We start with an antibody Fv placed against a thioredoxin domain-containing protein from Hippea.

The target, possibly one domain of that protein, is: MKELDSKEEFESFIQNKKPSIVVFSTHDCATCKPVKDKIASRFKDIDAANIYLDDVRELAGELSIFNVPVVCIYLEGKELYRFIRVFSLDKIEEKINRIMEFI

The starting binder is: VH: EVQLVESGGGLVQPGGSLRLSCAASGFTLKDDVIHWVRQAPGKGLEWVAYIYPGQGDTSYADSVKGRFTISADTSKNTAYLQMNSLRAEDTAVYYCARDNGLDFGTLDYWGQGTLVTVSS VL: DIQMTQSPSSLSASVGDRVTITCRASQSISDDLAWYQQKPGKAPKLLIYSASTLQSGVPSRFSGSRSGTDFTLTISSLQPEDFATYYCQQNYSDSLTFGQGTKVEIK

Co-folded model of the target and the binder:
Amino acid sequence: MKELDSKEEFESFIQNKKPSIVVFSTHDCATCKPVKDKIASRFKDIDAANIYLDDVRELAGELSIFNVPVVCIYLEGKELYRFIRVFSLDKIEEKINRIMEFI
Amino acid sequence: EVQLVESGGGLVQPGGSLRLSCAASGFTLKDDVIHWVRQAPGKGLEWVAYIYPGQGDTSYADSVKGRFTISADTSKNTAYLQMNSLRAEDTAVYYCARDNGLDFGTLDYWGQGTLVTVSS
Amino acid sequence: DIQMTQSPSSLSASVGDRVTITCRASQSISDDLAWYQQKPGKAPKLLIYSASTLQSGVPSRFSGSRSGTDFTLTISSLQPEDFATYYCQQNYSDSLTFGQGTKVEIK
Repeated sequence: MKELDSKEEFESFIQNKKPSIVVFSTHDCATCKPVKDKIASRFKDIDAANIYLDDVRELAGELSIFNVPVVCIYLEGKELYRFIRVFSLDKIEEKINRIMEFI
Repeated sequence: EVQLVESGGGLVQPGGSLRLSCAASGFTLKDDVIHWVRQAPGKGLEWVAYIYPGQGDTSYADSVKGRFTISADTSKNTAYLQMNSLRAEDTAVYYCARDNGLDFGTLDYWGQGTLVTVSS
Repeated sequence: DIQMTQSPSSLSASVGDRVTITCRASQSISDDLAWYQQKPGKAPKLLIYSASTLQSGVPSRFSGSRSGTDFTLTISSLQPEDFATYYCQQNYSDSLTFGQGTKVEIK
């Protein structure tokens, strides 16, 4: 899974014309690693990246992400879906498939 | 402390209906996922359905689709299983259980179950 | 649906024995497997999730491992309170499925 090291890398990554996944985490988040691993394993054909919000605190405020992990689906710079607390990979896949049907 | 209490089980005839309740305490049902899992006498465990009330998401096992409806009343912190067109093979102890959420589909707290018997 | 084939269906063991129970998935499920313990008349209790992660409060004599689609629950030294039925369960799909169970009895 790609690691995004800055707000600028994040903003570039999400401009894709196909859906992409961003996992928001922090370095001290024990539960974030299993979520990242499951996303990477399940969605091998989708661009996916992780960003540590404790390294990019201004982005956390801008996105209103105060607890991690959070998983978002982006298309052409826009957040289309946000998953908090509950991470059903089947539901995430369902949203990706729906997006793919309309692009 | 997290606690789940099932109720509403009993004896019902084939083709009949029954509504089970799962009263939750120690956590906010709206923010979590509740599953129903059943166990026929002397048999193994079978997943039935889940609800994520905060997102309106539900899912059902193929064996119950079209006959069972899972719902929640978040103001009462209670989930429900409406069972219609009951069959003898629906005879089981019905458990409600809380999902971990982070490792979705992992059931960390269970109620003690309520018995449903479908018999002529 | 993903089928979980559990073996053995039952076993007899003495206190202090090392017990091994296996579970095979009908397809790749990554590490998305949990183990439950159930005693007669009681609800199941989660022991292990994500194939090898011990649930809080579960004794360290319980461990889980994976090799491909084969999963193993090990009890390193069986205790009197461990006589129960054990179930594996996959959570790779939201359509959760359980193995048929393994009954561990006193020899």

H: and L: mark the binder's heavy and light chains, each numbered sequentially, and target residues have no prefix. The heavy chain covers a target loop running from R85 to S88. H:D32 forms a salt bridge with R85, while H:V33, H:Y52 and H:F104 rest on V86. Along the neighboring helices, H:D103 and L:D32 pair with K38, and light-chain CDR3 reaches R42 and D90.

Nothing here is measured: every structure and outcome is a computed prediction. Each candidate is compared with the best design so far, which we call the template.

With H:G101W + H:F104N, the binder is predicted to bind less tightly. The phenylalanine lay across V86, F87 and S88, whereas asparagine touches V86 and hydrogen-bonds to the F87 backbone. Tryptophan meets T31 but loses the glycine's backbone bond to F87. Polar contact may be a poor substitute for the ring, though either change could be responsible.

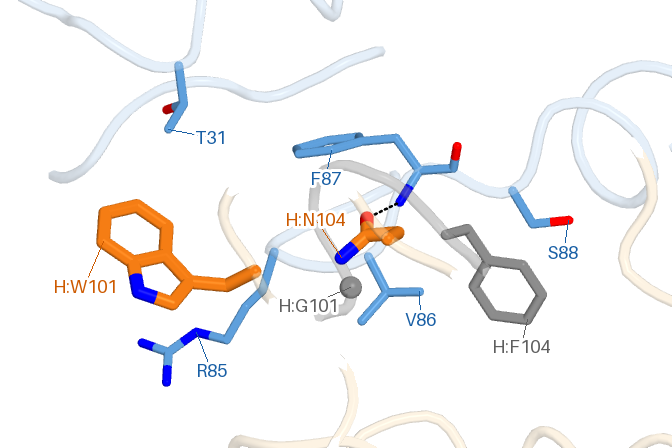
H:G101W + H:F104N beside T31 and R85 to S88, with old side chains gray, new ones orange and target residues blue. Dashes in these pictures mark polar contacts in a single prediction; the discussion ignores those that don't recur across predictions.

Once H:D31W + H:D32W is introduced, the modelled binder is neither tighter nor weaker, and the template stays. H:W31 keeps the backbone hydrogen bond to R85, but H:W32 only grazes that arginine. The salt bridge seems dispensable, although new bonds from H:Q55 and H:T58 may compensate. H:G101 also loses its bond to F87, and H:L102 leaves P69 and F87, without a net cost.

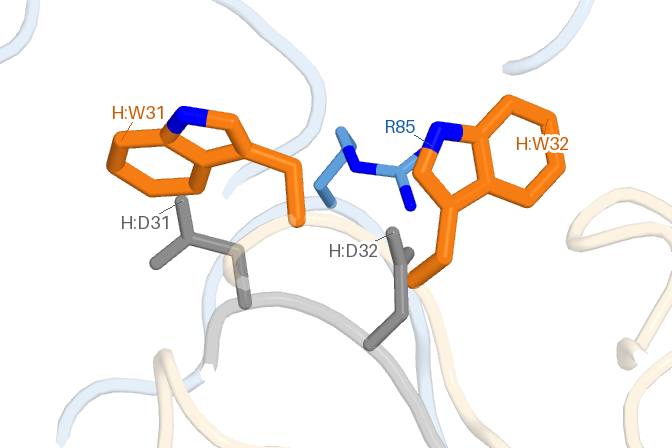
H:D31W + H:D32W near R85.

Carrying H:Y50Q + H:F104L, the binder forms a predicted interaction far weaker than the template's. H:Y50 only brushed S88 and K91, and glutamine finds no lasting contact. Leucine retains just F87 from the phenylalanine's footprint, and the binder shifts. The aromatic rings may help seat it against this loop.

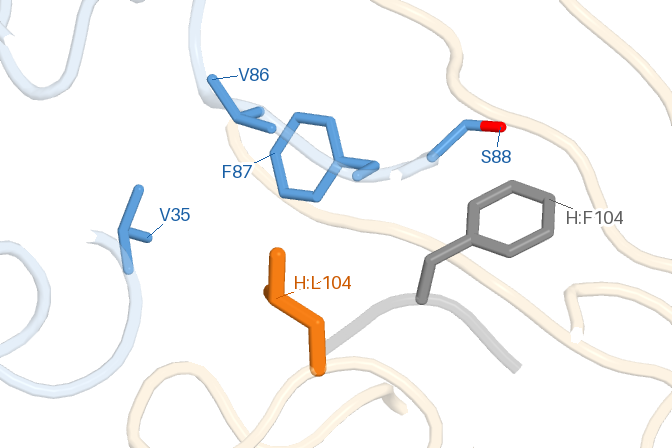
H:F104L with V35, V86, F87 and S88.

As far as predicted binding goes, H:D31G + H:Y52H is detrimental. Glycine keeps the backbone bond to R85 but has no side chain to lay against it. Histidine trades the tyrosine's packing on V86 for a hydrogen bond to that residue's backbone. Both changes give up side-chain contact, which may explain the loss.

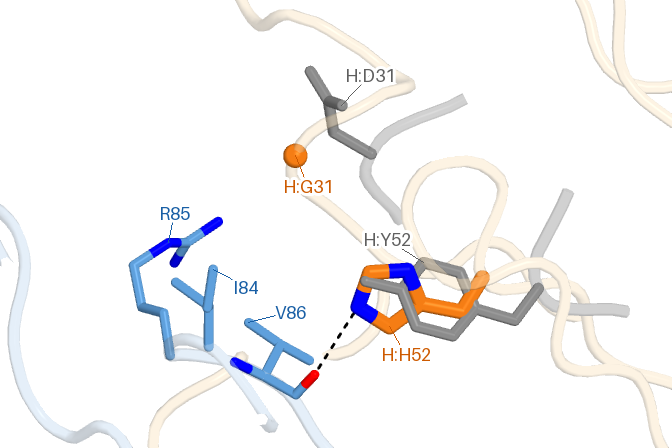
H:D31G + H:Y52H alongside I84, R85 and V86.

With H:V33I + H:D57Y, the binder is expected to bind far less tightly. H:V33 sat against V86 and H:D57 against K91, but the candidate cannot be placed reliably on the target. Larger side chains might crowd the interface, though we have no trustworthy new contacts to check.

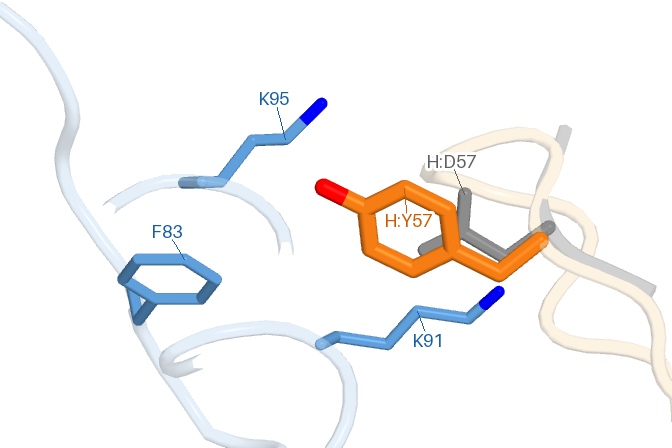
H:D57Y near F83, K91 and K95, with the candidate laid onto the template's pose.

Once L:N91D + L:Y92W is introduced, the binder becomes much weaker in prediction. L:N91 was at the fringe of K38, and L:Y92 bonded to R42 through its backbone. An extra acid near a lysine sounds attractive, but no dependable binding arrangement emerges, so the cause remains open.

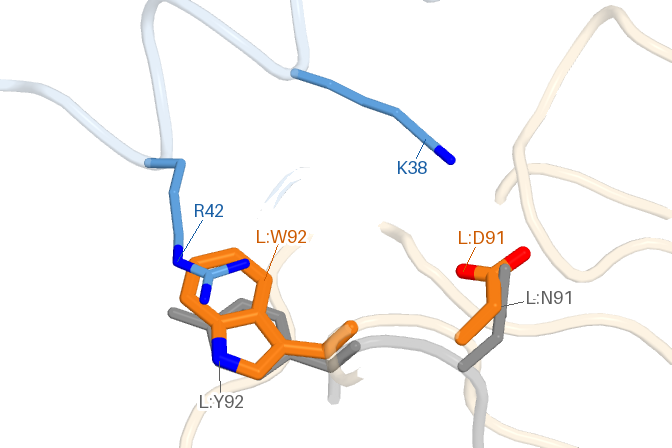
L:N91D + L:Y92W with K38 and R42.

Carrying H:Y52D + H:F104L, the binder makes a much weaker computed interaction than the template. Aspartate exchanges packing against V86 for a salt bridge with R85. Leucine holds V86 and F87 but lets go of S88, the binder moves, and H:V33 comes away from V86. Both candidates containing H:F104L shift and fare badly, which casts suspicion on the leucine without isolating it.

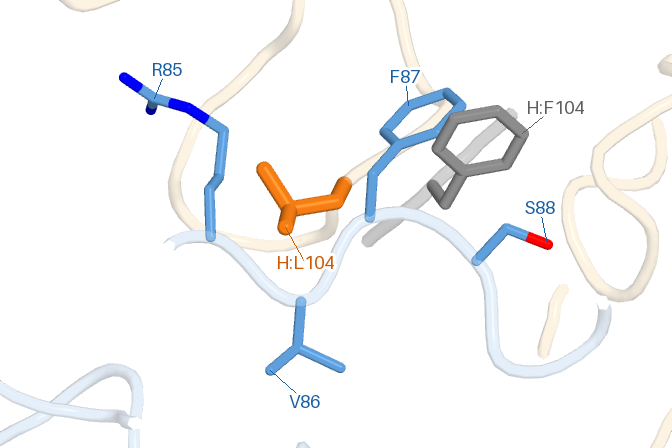
H:F104L against the loop from R85 to S88.

For predicted binding, H:D31E + H:D32A is about neutral, so we keep the template. Glutamate still leans on R85, though without the backbone bond, and alanine gives up the salt bridge. No new contact appears elsewhere, which strengthens the inference that this charge pair contributes little.

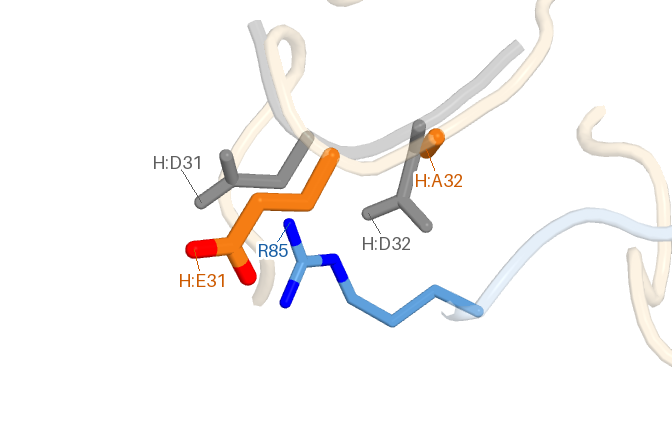
H:D31E + H:D32A next to R85.

With H:D32G + L:S93D, the modelled binder holds the target far less tightly. Glycine loses the R85 salt bridge, a loss we have already seen tolerated. L:S93 lightly touched D90, and aspartate now puts a negative charge beside that acid, as L:D94 already does. Repulsion is a plausible cause, although glycine could also loosen its own loop.

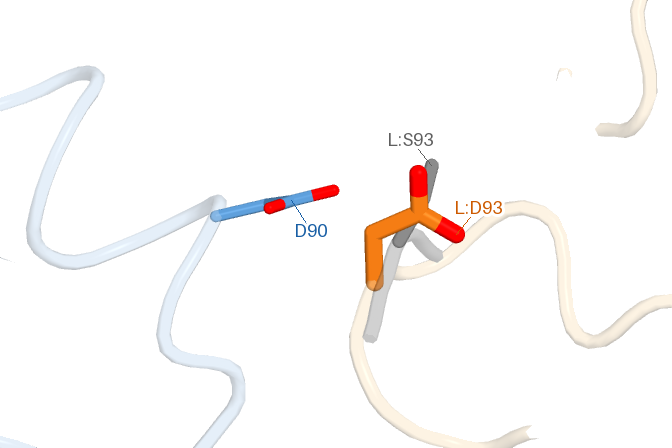
L:S93D beside D90.

Once L:Y92F + L:D94L is introduced, we get a much weaker predicted binder, whose position on the target is uncertain. In the template, the L:Y92 backbone bonds to R42, and L:D94 hydrogen-bonds to S88 and, through its backbone, to D90. Leucine removes a like charge near D90, but its side chain cannot hydrogen-bond. That may matter, as may the missing tyrosine hydroxyl.

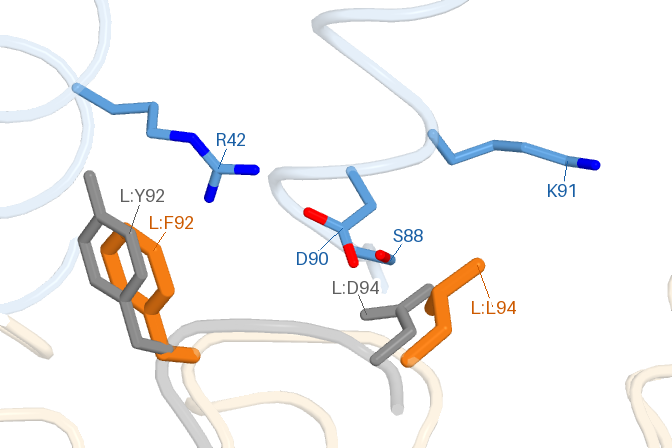
L:Y92F + L:D94L among R42, S88, D90 and K91.

Carrying H:L102D + H:F104P, the binder is expected to interact far more weakly than the template. The leucine touched T31, P69 and F87, next to the phenylalanine's patch, and the replacements yield no reliable complex. A charge facing a largely nonpolar surface and a proline constraining heavy-chain CDR3 could each do harm.

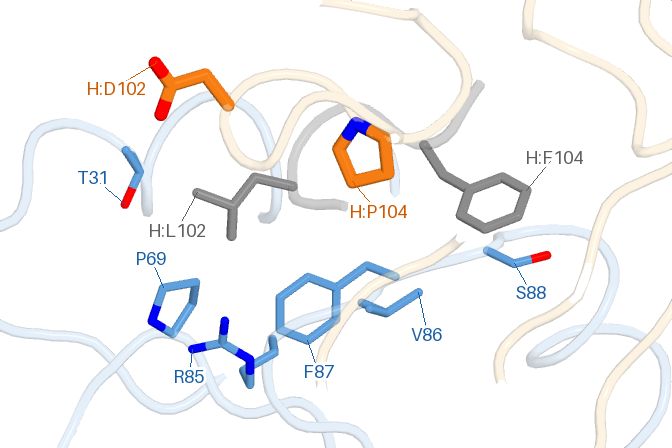
H:L102D + H:F104P near T31, P69 and R85 to S88, with the candidate laid onto the template's pose.

Where predicted binding is concerned, H:G101Y + H:D103E is strongly detrimental. Glutamate preserves the salt bridge with K38, while tyrosine lies against R85 and loses the glycine's bond to F87. Losing that bond was tolerated earlier, so the contacts do not fully explain this. Together with the tryptophan candidate, it suggests that H:101 is a poor place for a large ring.

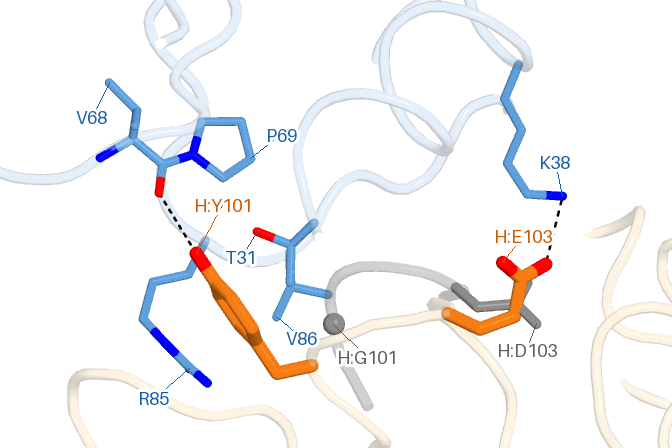
H:G101Y + H:D103E with T31, K38, V68, P69, R85 and V86, the old binder laid onto the new pose.

With H:G101S + H:G105R, the binder is predicted to bind more tightly. Serine gives up the bond to F87 and just skims T31 and P34. H:G105 had no consistent contact, but arginine reaches the F87 backbone and hydrogen-bonds to it. H:F104 gains V35 and K38, and H:D57 forms a salt bridge with K91, while H:L102 leaves its old partners. The loop seems to settle into a better fit, and both changes go into the new template.

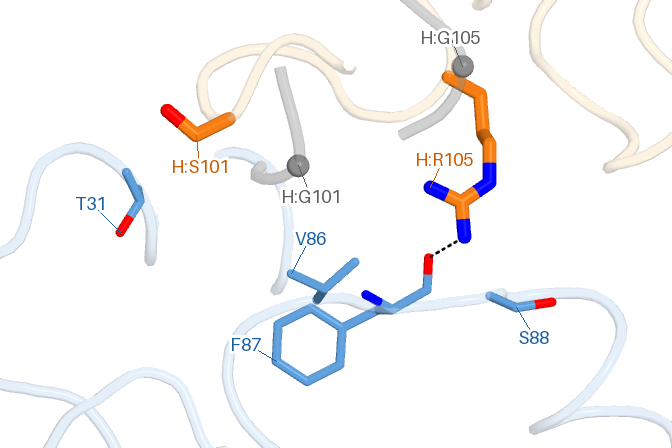
H:G101S + H:G105R with T31, V86, F87 and S88, the old binder laid onto the new pose.

Once H:Y52F + H:R105H is introduced, predicted binding is about as tight as before, and the template stands. There, H:Y52 bonds to the I84 backbone and rests on V86. Phenylalanine, lacking the hydroxyl, lies against R85 and F87 instead. Histidine keeps the arginine's bond to the F87 backbone and also packs against that residue. H:105 may therefore need a hydrogen-bond donor more than it needs arginine itself.

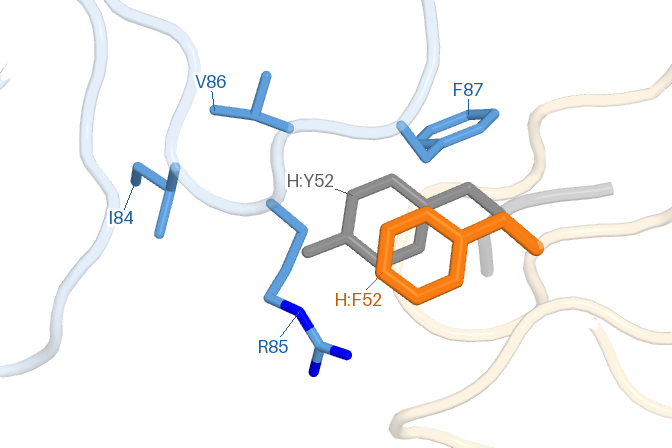
H:Y52F beside I84, R85, V86 and F87.

Carrying H:Y52R + L:S93R, the binder forms a stronger predicted interaction than the template. H:R52 replaces the tyrosine's contacts with a hydrogen bond to the R85 backbone and packing against F87, despite the like charge of R85. L:S93 hydrogen-bonded to D90, whereas L:R93 makes salt bridges with D90 and E93 and lies along R42, another positive neighbor. Charge matching at L:93 would fit the earlier aspartate result, though the credit cannot be divided. Both changes are kept.

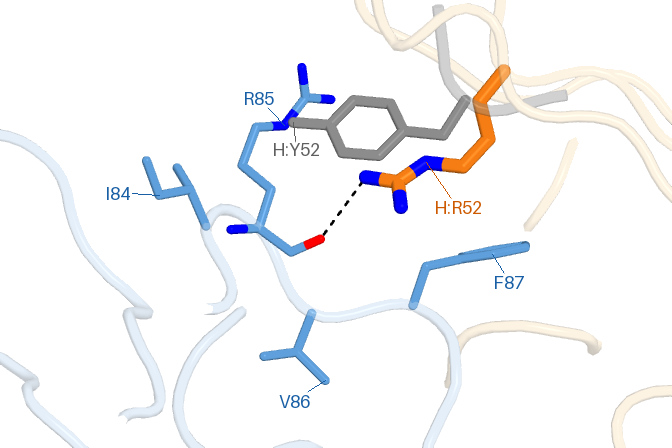
H:Y52R beside I84, R85, V86 and F87.

The best design overall thus carries H:Y52R + H:G101S + H:G105R + L:S93R. Its interface is confidently modelled, and it is predicted to bind far better than the start.

Its sequence is: VH: EVQLVESGGGLVQPGGSLRLSCAASGFTLKDDVIHWVRQAPGKGLEWVAYIRPGQGDTSYADSVKGRFTISADTSKNTAYLQMNSLRAEDTAVYYCARDNSLDFRTLDYWGQGTLVTVSS VL: DIQMTQSPSSLSASVGDRVTITCRASQSISDDLAWYQQKPGKAPKLLIYSASTLQSGVPSRFSGSRSGTDFTLTISSLQPEDFATYYCQQNYRDSLTFGQGTKVEIK

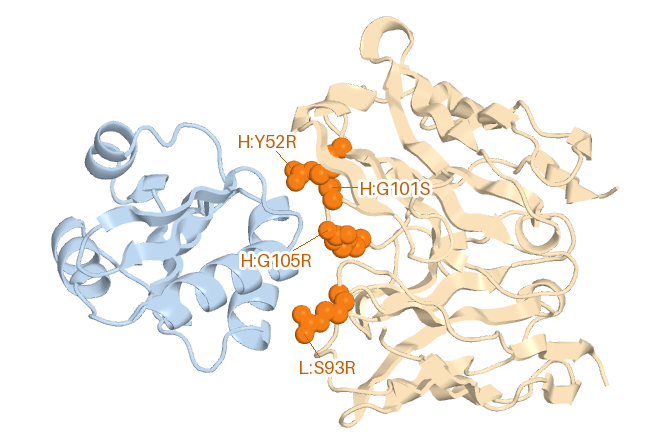
The final complex, with the target pale blue, the binder pale orange and side chains differing from the start as orange spheres.

So what does this target want? The predictions favor enclosing F87, here with H:V33, H:Y50, H:R52, H:D99, H:F104 and H:R105. They favor phenylalanine at H:104, where it also reaches P34, V35, K38 and L89, a small residue at H:101, and a donor at H:105 for the F87 backbone. At H:52, the favored designs have a long or aromatic side chain that packs against the loop.

Around that core, the best model pairs K38 with acids at H:103 and L:32, and D90 and E93 with arginine at L:93. It retains L:Y92 against R42 and L:D94 bonded to S88. An acid at H:32 for R85 appears optional.

Because changes always come in pairs, the warnings are inferences. The predictions argue against replacing H:F104, putting large rings at H:101 or an acid at L:93, enlarging H:33 and H:57 together, and disturbing L:Y92 along with its neighbors.